Client: The target is a PaaI family thioesterase from Streptococcus: MKDLKLTQIVAFDNAIIEEVGEGHVLVSTVVGQQSLNIYGHAHGGYLFTLCDEVSGLTAMTVGCDTVTIQSNINYLKAAKVGQKLWIQSNMLHNGRTTKVIEVTIKNEGANLLVKGTFTMFVTGLRDSKEDEV

The starting design is a 74-residue minibinder: MKIELDPKDPNRIKVTYKGKTYNLRVTGFKSGNKTSVEYALSAGGYMDIVRVPEKEATPETLKRIVEDFVKRIQ

Predicted starting complex, target first:
Amino acid sequence: MKDLKLTQIVAFDNAIIEEVGEGHVLVSTVVGQQSLNIYGHAHGGYLFTLCDEVSGLTAMTVGCDTVTIQSNINYLKAAKVGQKLWIQSNMLHNGRTTKVIEVTIKNEGANLLVKGTFTMFVTGLRDSKEDEV
Amino acid sequence: MKIELDPKDPNRIKVTYKGKTYNLRVTGFKSGNKTSVEYALSAGGYMDIVRVPEKEATPETLKRIVEDFVKRIQ
């Protein structure tokens, strides 16, 4: 068996893309039981993955495929099962080869739970064929 | 591939492909300069954004976008 189907990240099974603009994306999701650490809080890796995925989506809004080459993240307040999370991005730098994207996670009370900064490296363009008409 | 629209929610699309059912959420957002549409797609832990010129944002184009998304997440 040469390749397996990509494994979905089940923790994102209820994620909704709420808003899209050039250089910004808003995603909502609800913390599920499968995303918890042993203390009943959202796992740091789950929260990181939300931010990293949203960073990738944000690069797509400016026409790019990317990979993450650097990130910084701060876990400021716990997220608990059943809480709705709002993941908001904002592109800080839109370079030809690198993008710098700020991502925050807030709860419904607008409390800041996570703040991260992601540096994305451009691996390809998504709109390259539009000029062939 | 069988594509079924939800009559009560135009952003929900059910796709049946190779015996599996995929429940998609698909929403179009116009760009700030209004020259393109960004289709936001999600299903069961997969997400993508596909941008097309506004004049190409037709039902036929959306159908192809949905079919490609399902093929990429199967």

Where does it sit?

Consultant: Its sheet covers a largely nonpolar patch formed by target Ile17, Val20, Leu57, Met60 and Thr61. A binder loop hydrogen-bonds to target Gln8 and Phe12, while binder Asp48 and Arg51 form salt bridges with target Arg126 and Asp127, respectively. All structures and binding effects here are computed, with none measured experimentally.

Client: The first step combines Gly45Arg and Arg51Lys in the binder. Gly45 shares a backbone hydrogen bond with target Phe12, and Arg51 bonds to target Asp127 and the Thr61 backbone.

Consultant: Predicted affinity is lower, so the starting design remains the reference, the best so far on which each step builds. The variant has no reliable placement, and neither change can be blamed alone.

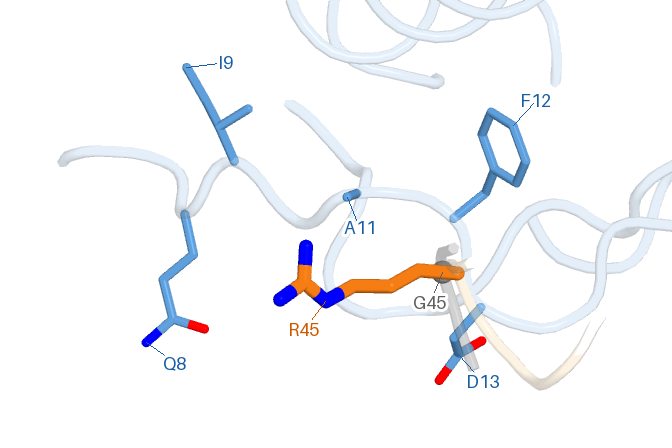
Gly45Arg near target Gln8, Ile9 and Phe12, with the old residue gray, the new one orange and target residues blue. Dashes in these pictures mark polar contacts in a single prediction; the text goes by what most predictions agree on, which may be fewer bonds.

Client: What about Lys71Glu with Gln74Asn? Lys71 in the helix and Gln74 at the tail only graze target Lys5.

Consultant: The pair is predicted to bind more weakly. Its position is uncertain, and those faint original contacts don't explain the loss.

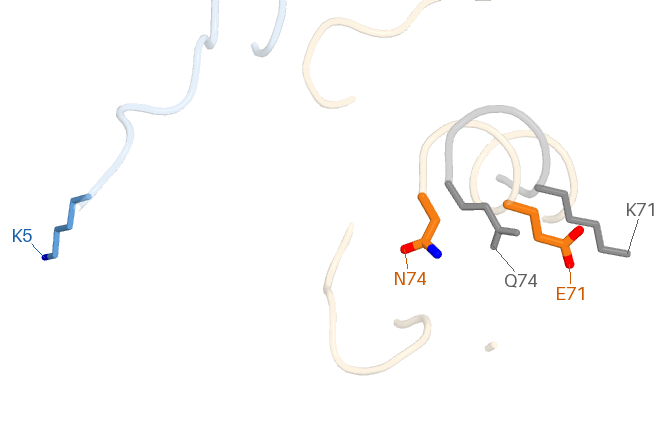
Gln74Asn and Lys71Glu beside target Lys5.

Client: And Phe29Tyr with Gly44Lys? Phe29, on strand 3, rests against target Glu18, Glu19 and Val20, while the loop backbone at Gly44 bonds to target Gln8.

Consultant: Predicted affinity is lower. No dependable complex emerges, and the two effects cannot be separated.

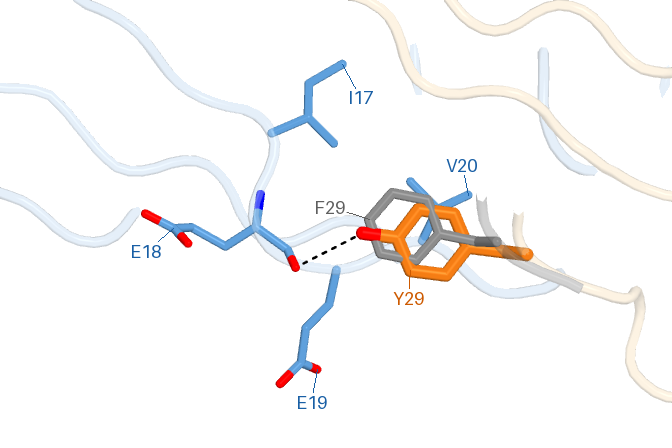
Phe29Tyr with target Glu18, Glu19 and Val20.

Client: Ser36Arg changes a strand 4 residue that has no consistent contact with the target.

Consultant: It is predicted to bind more tightly and becomes the reference. Arg36 only brushes target Glu22 and Asp127, while binder Arg51 gains packing against target Thr61 and Val62. A positive charge may suit these acidic neighbors.

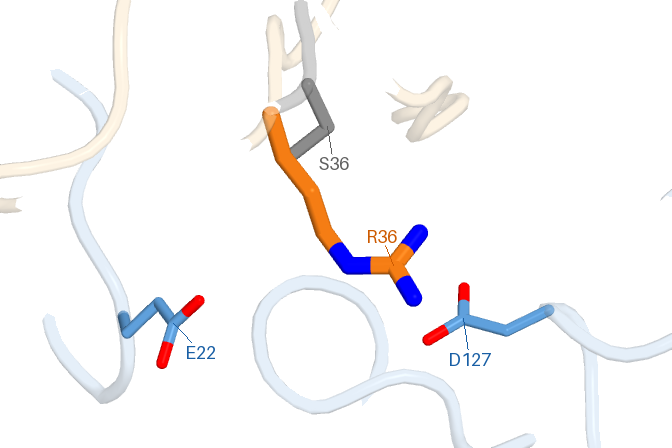
Ser36Arg near target Glu22 and Asp127.

Client: How does Gly45Ser fare? In this reference, the glycine's backbone pairs with that of target Ile9.

Consultant: Its predicted affinity is lower. Ser45 touches target Phe12 and bonds to its backbone instead, but other binder contacts with target Leu6, Gln8 and Ile16 are lost. Even a small side chain may disturb this loop's fit.

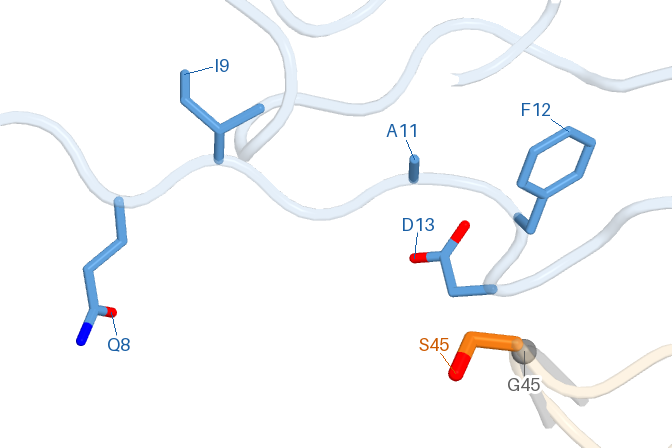
Gly45Ser with target Gln8, Ile9 and Phe12.

Client: Suppose Gly45Phe comes with Tyr46Asn. Gly45 bonds to target Ile9, and Tyr46, on strand 5, lies along target Leu6, Thr7 and Gln8.

Consultant: That design is predicted to bind far more weakly and cannot be placed reliably. Crowding in the loop, lost aromatic packing or both could be responsible.

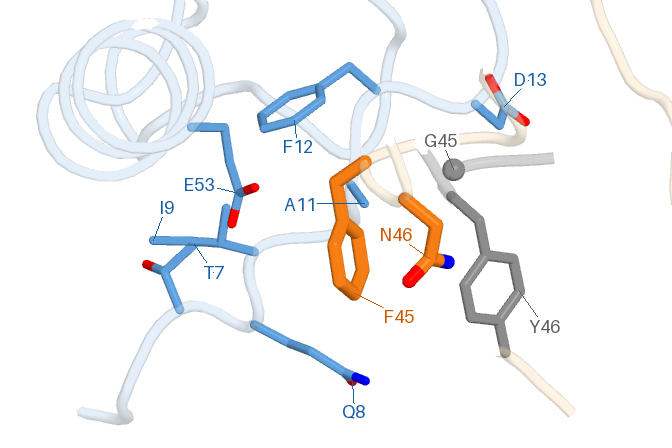
Gly45Phe and Tyr46Asn near target Thr7, Gln8, Ile9 and Phe12.

Client: What does Arg36Met do, given the arginine's light contact with target Glu22 and Asp127?

Consultant: Predicted affinity is much lower, and the binding geometry is unresolved. This fits a role for positive charge, though such slight contacts don't explain so large a drop.

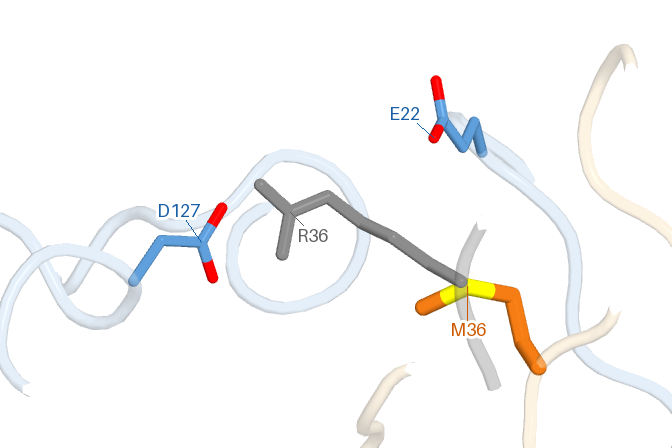
Arg36Met laid onto the earlier design's pose, near target Glu22 and Asp127.

Client: Phe69Tyr adds a hydroxyl to a helix residue that leans on target Leu6.

Consultant: The variant is predicted to bind more weakly. Tyr69 makes no lasting contact, binder Tyr46 loses target Leu6, and the loop bonds to target Gln8 and Ile9 disappear. The polar hydroxyl may fit poorly beside the leucine.

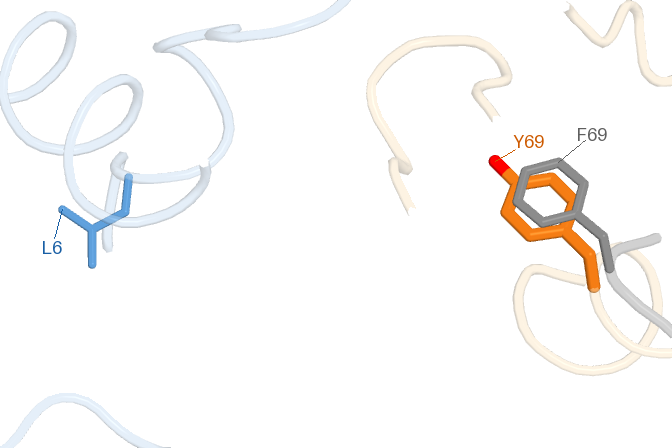
Phe69Tyr beside target Leu6.

Client: And Glu38Phe on strand 4? The glutamate touches target Val20 and Thr61, close to the target's similarly charged Glu22.

Consultant: Predicted affinity is higher, and the change joins Arg36 in the reference. The ring covers target Val20, Gly21, Glu22 and Thr61, while binder Ile49 gains contact with target Val25. Broader packing and relief of charge repulsion probably both help.

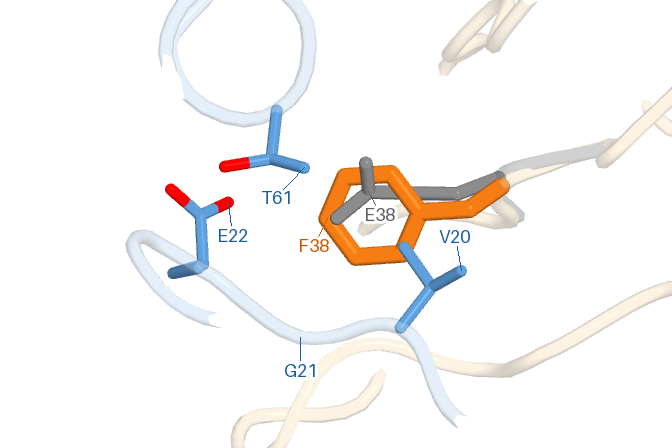
Glu38Phe with target Val20, Gly21, Glu22 and Thr61.

Client: Arg72Lys is in the helix. Arg72 hydrogen-bonds to the target's Leu4 backbone, meets target Leu6 through packing and a backbone bond, and sits near the positive target Arg126.

Consultant: Predicted affinity is about the same, so Arg72 stays. Lysine keeps the Leu6 contacts and the nearby like charge but loses the Leu4 bond, suggesting that bond contributes little.

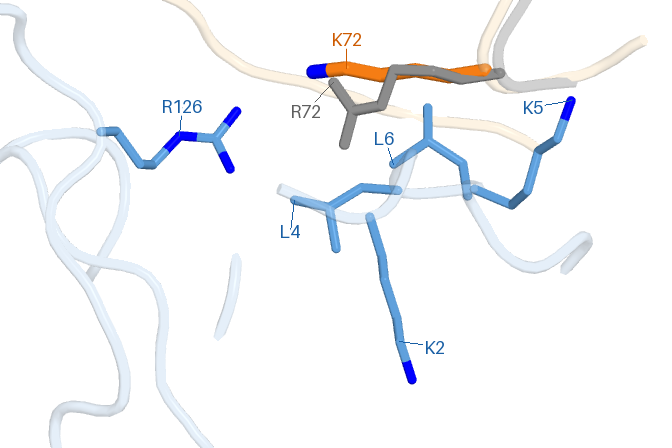
Arg72Lys near target Leu4, Leu6 and Arg126.

Client: What happens with Ala40Lys, where the strand 4 alanine sits against target Ile17?

Consultant: It is predicted to bind much more weakly. No trustworthy arrangement emerges, but a long, charged side chain probably suits this snug nonpolar spot poorly.

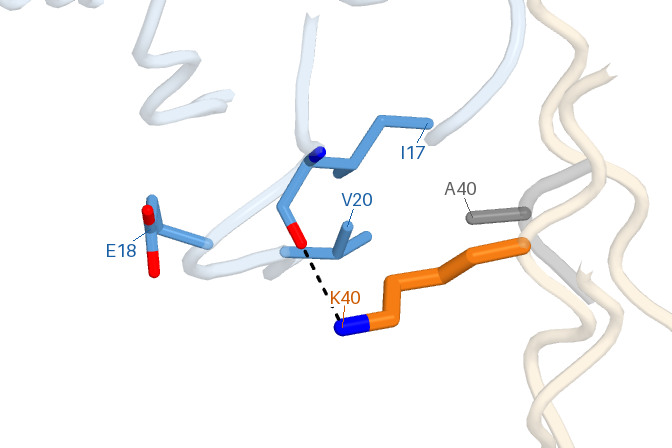
Ala40Lys with target Ile17, Glu18 and Val20.

Client: Phe38Tyr alters the ring covering target Val20, Gly21, Glu22 and Thr61.

Consultant: Predicted affinity is essentially unchanged, and Phe38 stays. Tyrosine keeps that packing and hydrogen-bonds to the target's Thr61 backbone. Binder Gly45 gains a backbone bond with target Phe12, but binder Arg51 loses a salt bridge to target Glu22, so the effects may cancel.

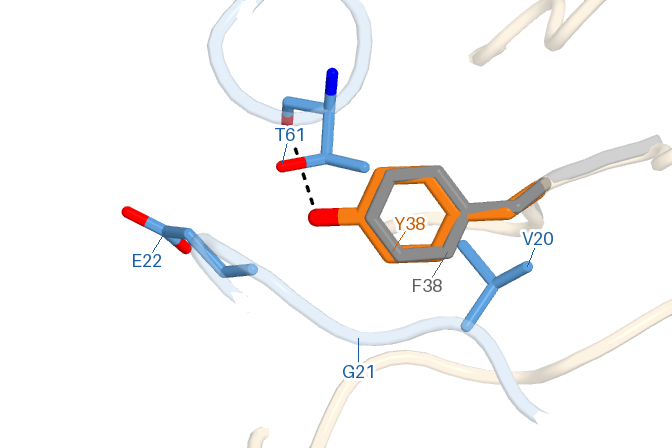
Phe38Tyr beside target Val20, Gly21, Glu22 and Thr61.

Client: How about Phe29Asp, replacing the ring against target Glu18, Glu19 and Val20?

Consultant: Here predicted affinity is lower. The binder shifts, Asp29 bonds to the target's Glu22 backbone, and contacts with target Leu6, Gln8 and Ile9 are lost. A short acid probably sacrifices packing and repels the glutamates.

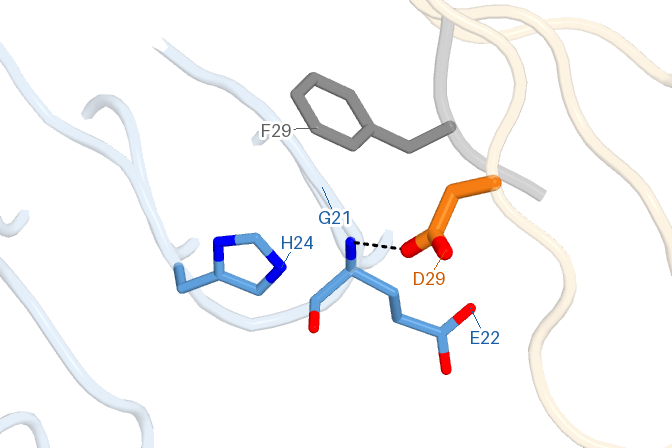
Phe29Asp near target Gly21, Glu22 and His24, with the old binder laid onto the new pose.

Client: Ala40Tyr puts a ring where the alanine meets target Ile17.

Consultant: Predicted affinity is far lower. Tyr40 still touches Ile17, as binder Phe29 now does, but binder Met47 trades it for target Ile9. The loop bond to target Gln8 and packing on target Val25 are lost. With lysine also disfavored, bulk seems the likely problem.

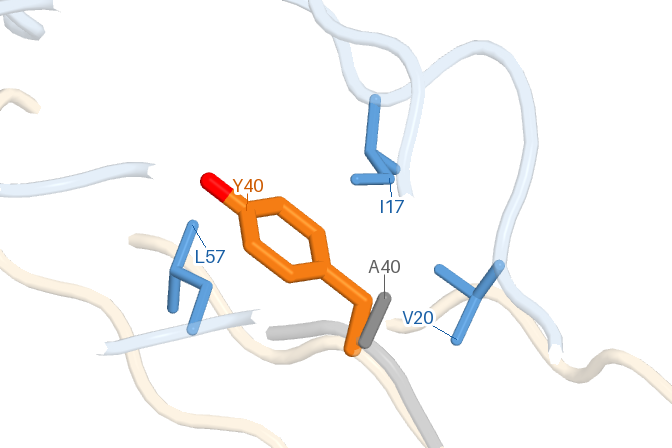
Ala40Tyr with target Ile17, Val20 and Leu57.

Client: What of Phe29His with Gly32Glu? Phe29 lies against target Glu18, Glu19 and Val20, while Gly32, in a loop, has no regular partner.

Consultant: Together they are predicted to bind more tightly, and both enter the reference. His29 retains packing on Glu19 and Val20, and Glu32 hydrogen-bonds to target His24. The new bond or a more polar ring at this acidic edge could help, but neither change is isolated.

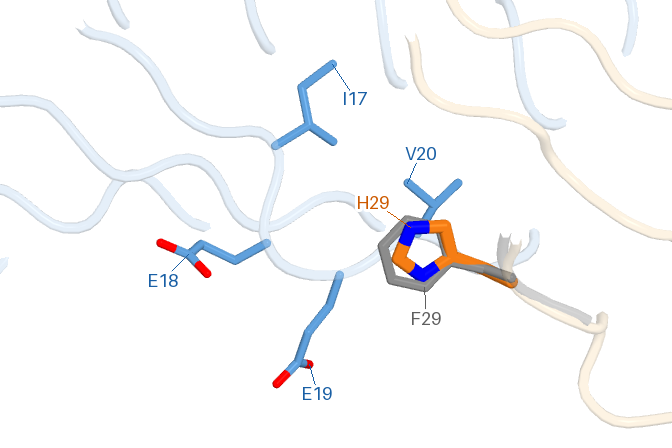
Phe29His beside target Glu18, Glu19 and Val20.

Client: Tyr46Trp enlarges the ring lying along target Leu6, Thr7 and Gln8.

Consultant: It is predicted to bind about as tightly, so Tyr46 remains. Tryptophan preserves the packing and bonds to the Leu6 backbone, while binder Arg36 gains a salt bridge with target Glu22. Either ring seems adequate, with no evident benefit from the extra bonds.

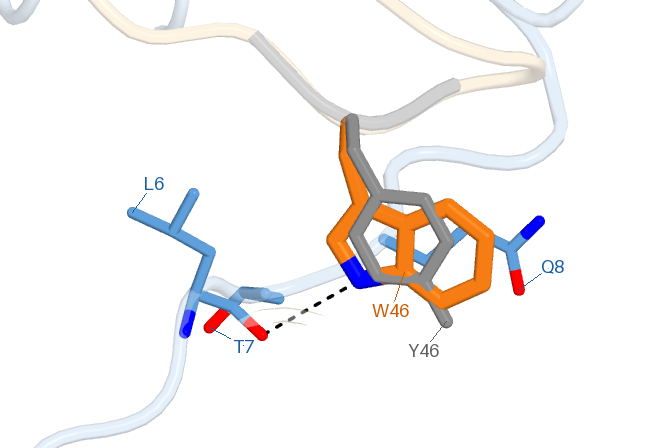
Tyr46Trp along target Leu6, Thr7 and Gln8.

Client: And Arg72Met? In this reference, Arg72 touches target Leu6 and pairs with its backbone.

Consultant: Predicted affinity holds about level, and the reference stands. Methionine keeps both interactions, although binder Ile49 loses contact with target Met60. As with lysine, the backbone bond and a long side chain appear sufficient.

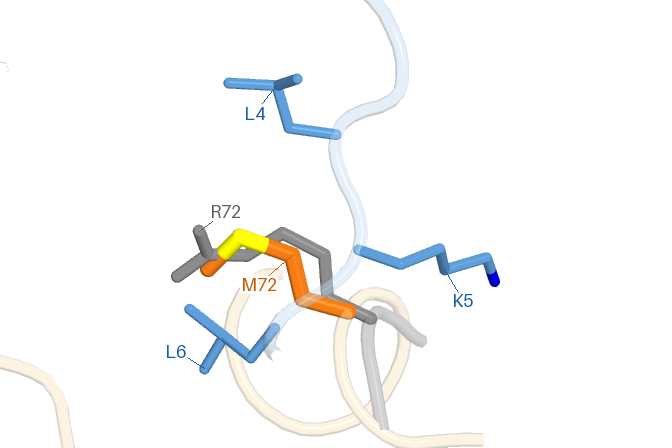
Arg72Met near target Leu4, Lys5 and Leu6.

Client: Arg25Pro changes a strand 3 residue resting on target Ile16.

Consultant: This one is predicted to bind more weakly. Pro25 has no stable target contact, and binder Ile49 loses target Met60. Proline lacks arginine's reach and a backbone NH, so it may also distort the strand.

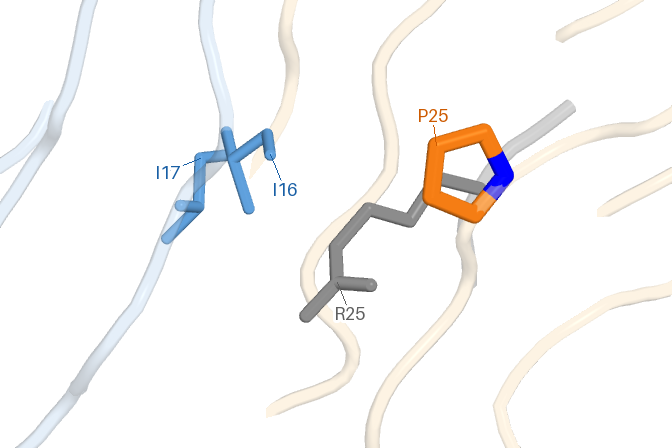
Arg25Pro beside target Ile16 and Ile17.

Client: Which design is best overall?

Consultant: The one carrying Phe29His, Gly32Glu, Ser36Arg and Glu38Phe. Its predicted affinity is far higher than the starting design's, and its interface is modeled with confidence.

Its sequence is: MKIELDPKDPNRIKVTYKGKTYNLRVTGHKSENKTRVFYALSAGGYMDIVRVPEKEATPETLKRIVEDFVKRIQ

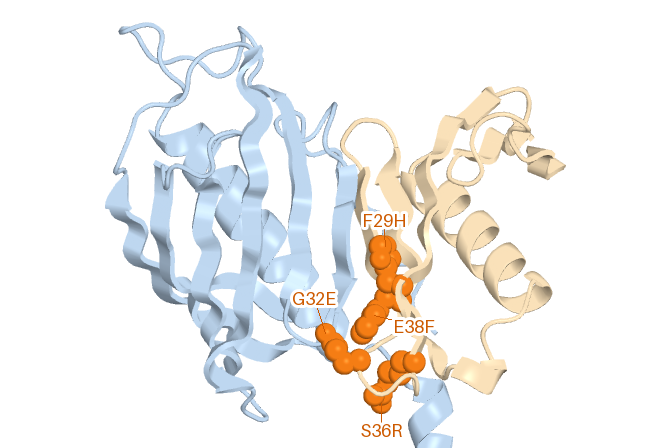
The final complex, with the target pale blue, the binder pale orange and side chains that differ from the start as orange spheres.

Client: So what does this target want from a binder?

Consultant: The predictions favor a nonpolar center: binder Met47 and Ile49 over the patch around target Leu57, a small Ala40 against target Ile17, and phenylalanine or tyrosine at binder position 38 over target Val20 and Thr61.

Around that center, they favor binder Arg36 near target Glu22 and Asp127, and binder His29 and Glu32 as a pair. The best model also retains the salt bridges from binder Asp48 and Arg51, though no step isolates their value.

Along the target's stretch from Leu6 to Ile9, the models favor backbone bonds from the binder's Gly44 and Gly45, a large aromatic residue at 46 and phenylalanine at 69. Binder position 72 tolerates arginine, lysine or methionine.

The predictions argue against bulk at binder position 40, a side chain at 45, acids at 29 or 38, methionine at 36, a hydroxyl on the ring at 69 and proline at 25. An added hydrogen bond does not by itself assure higher predicted affinity, especially when contacts elsewhere are lost.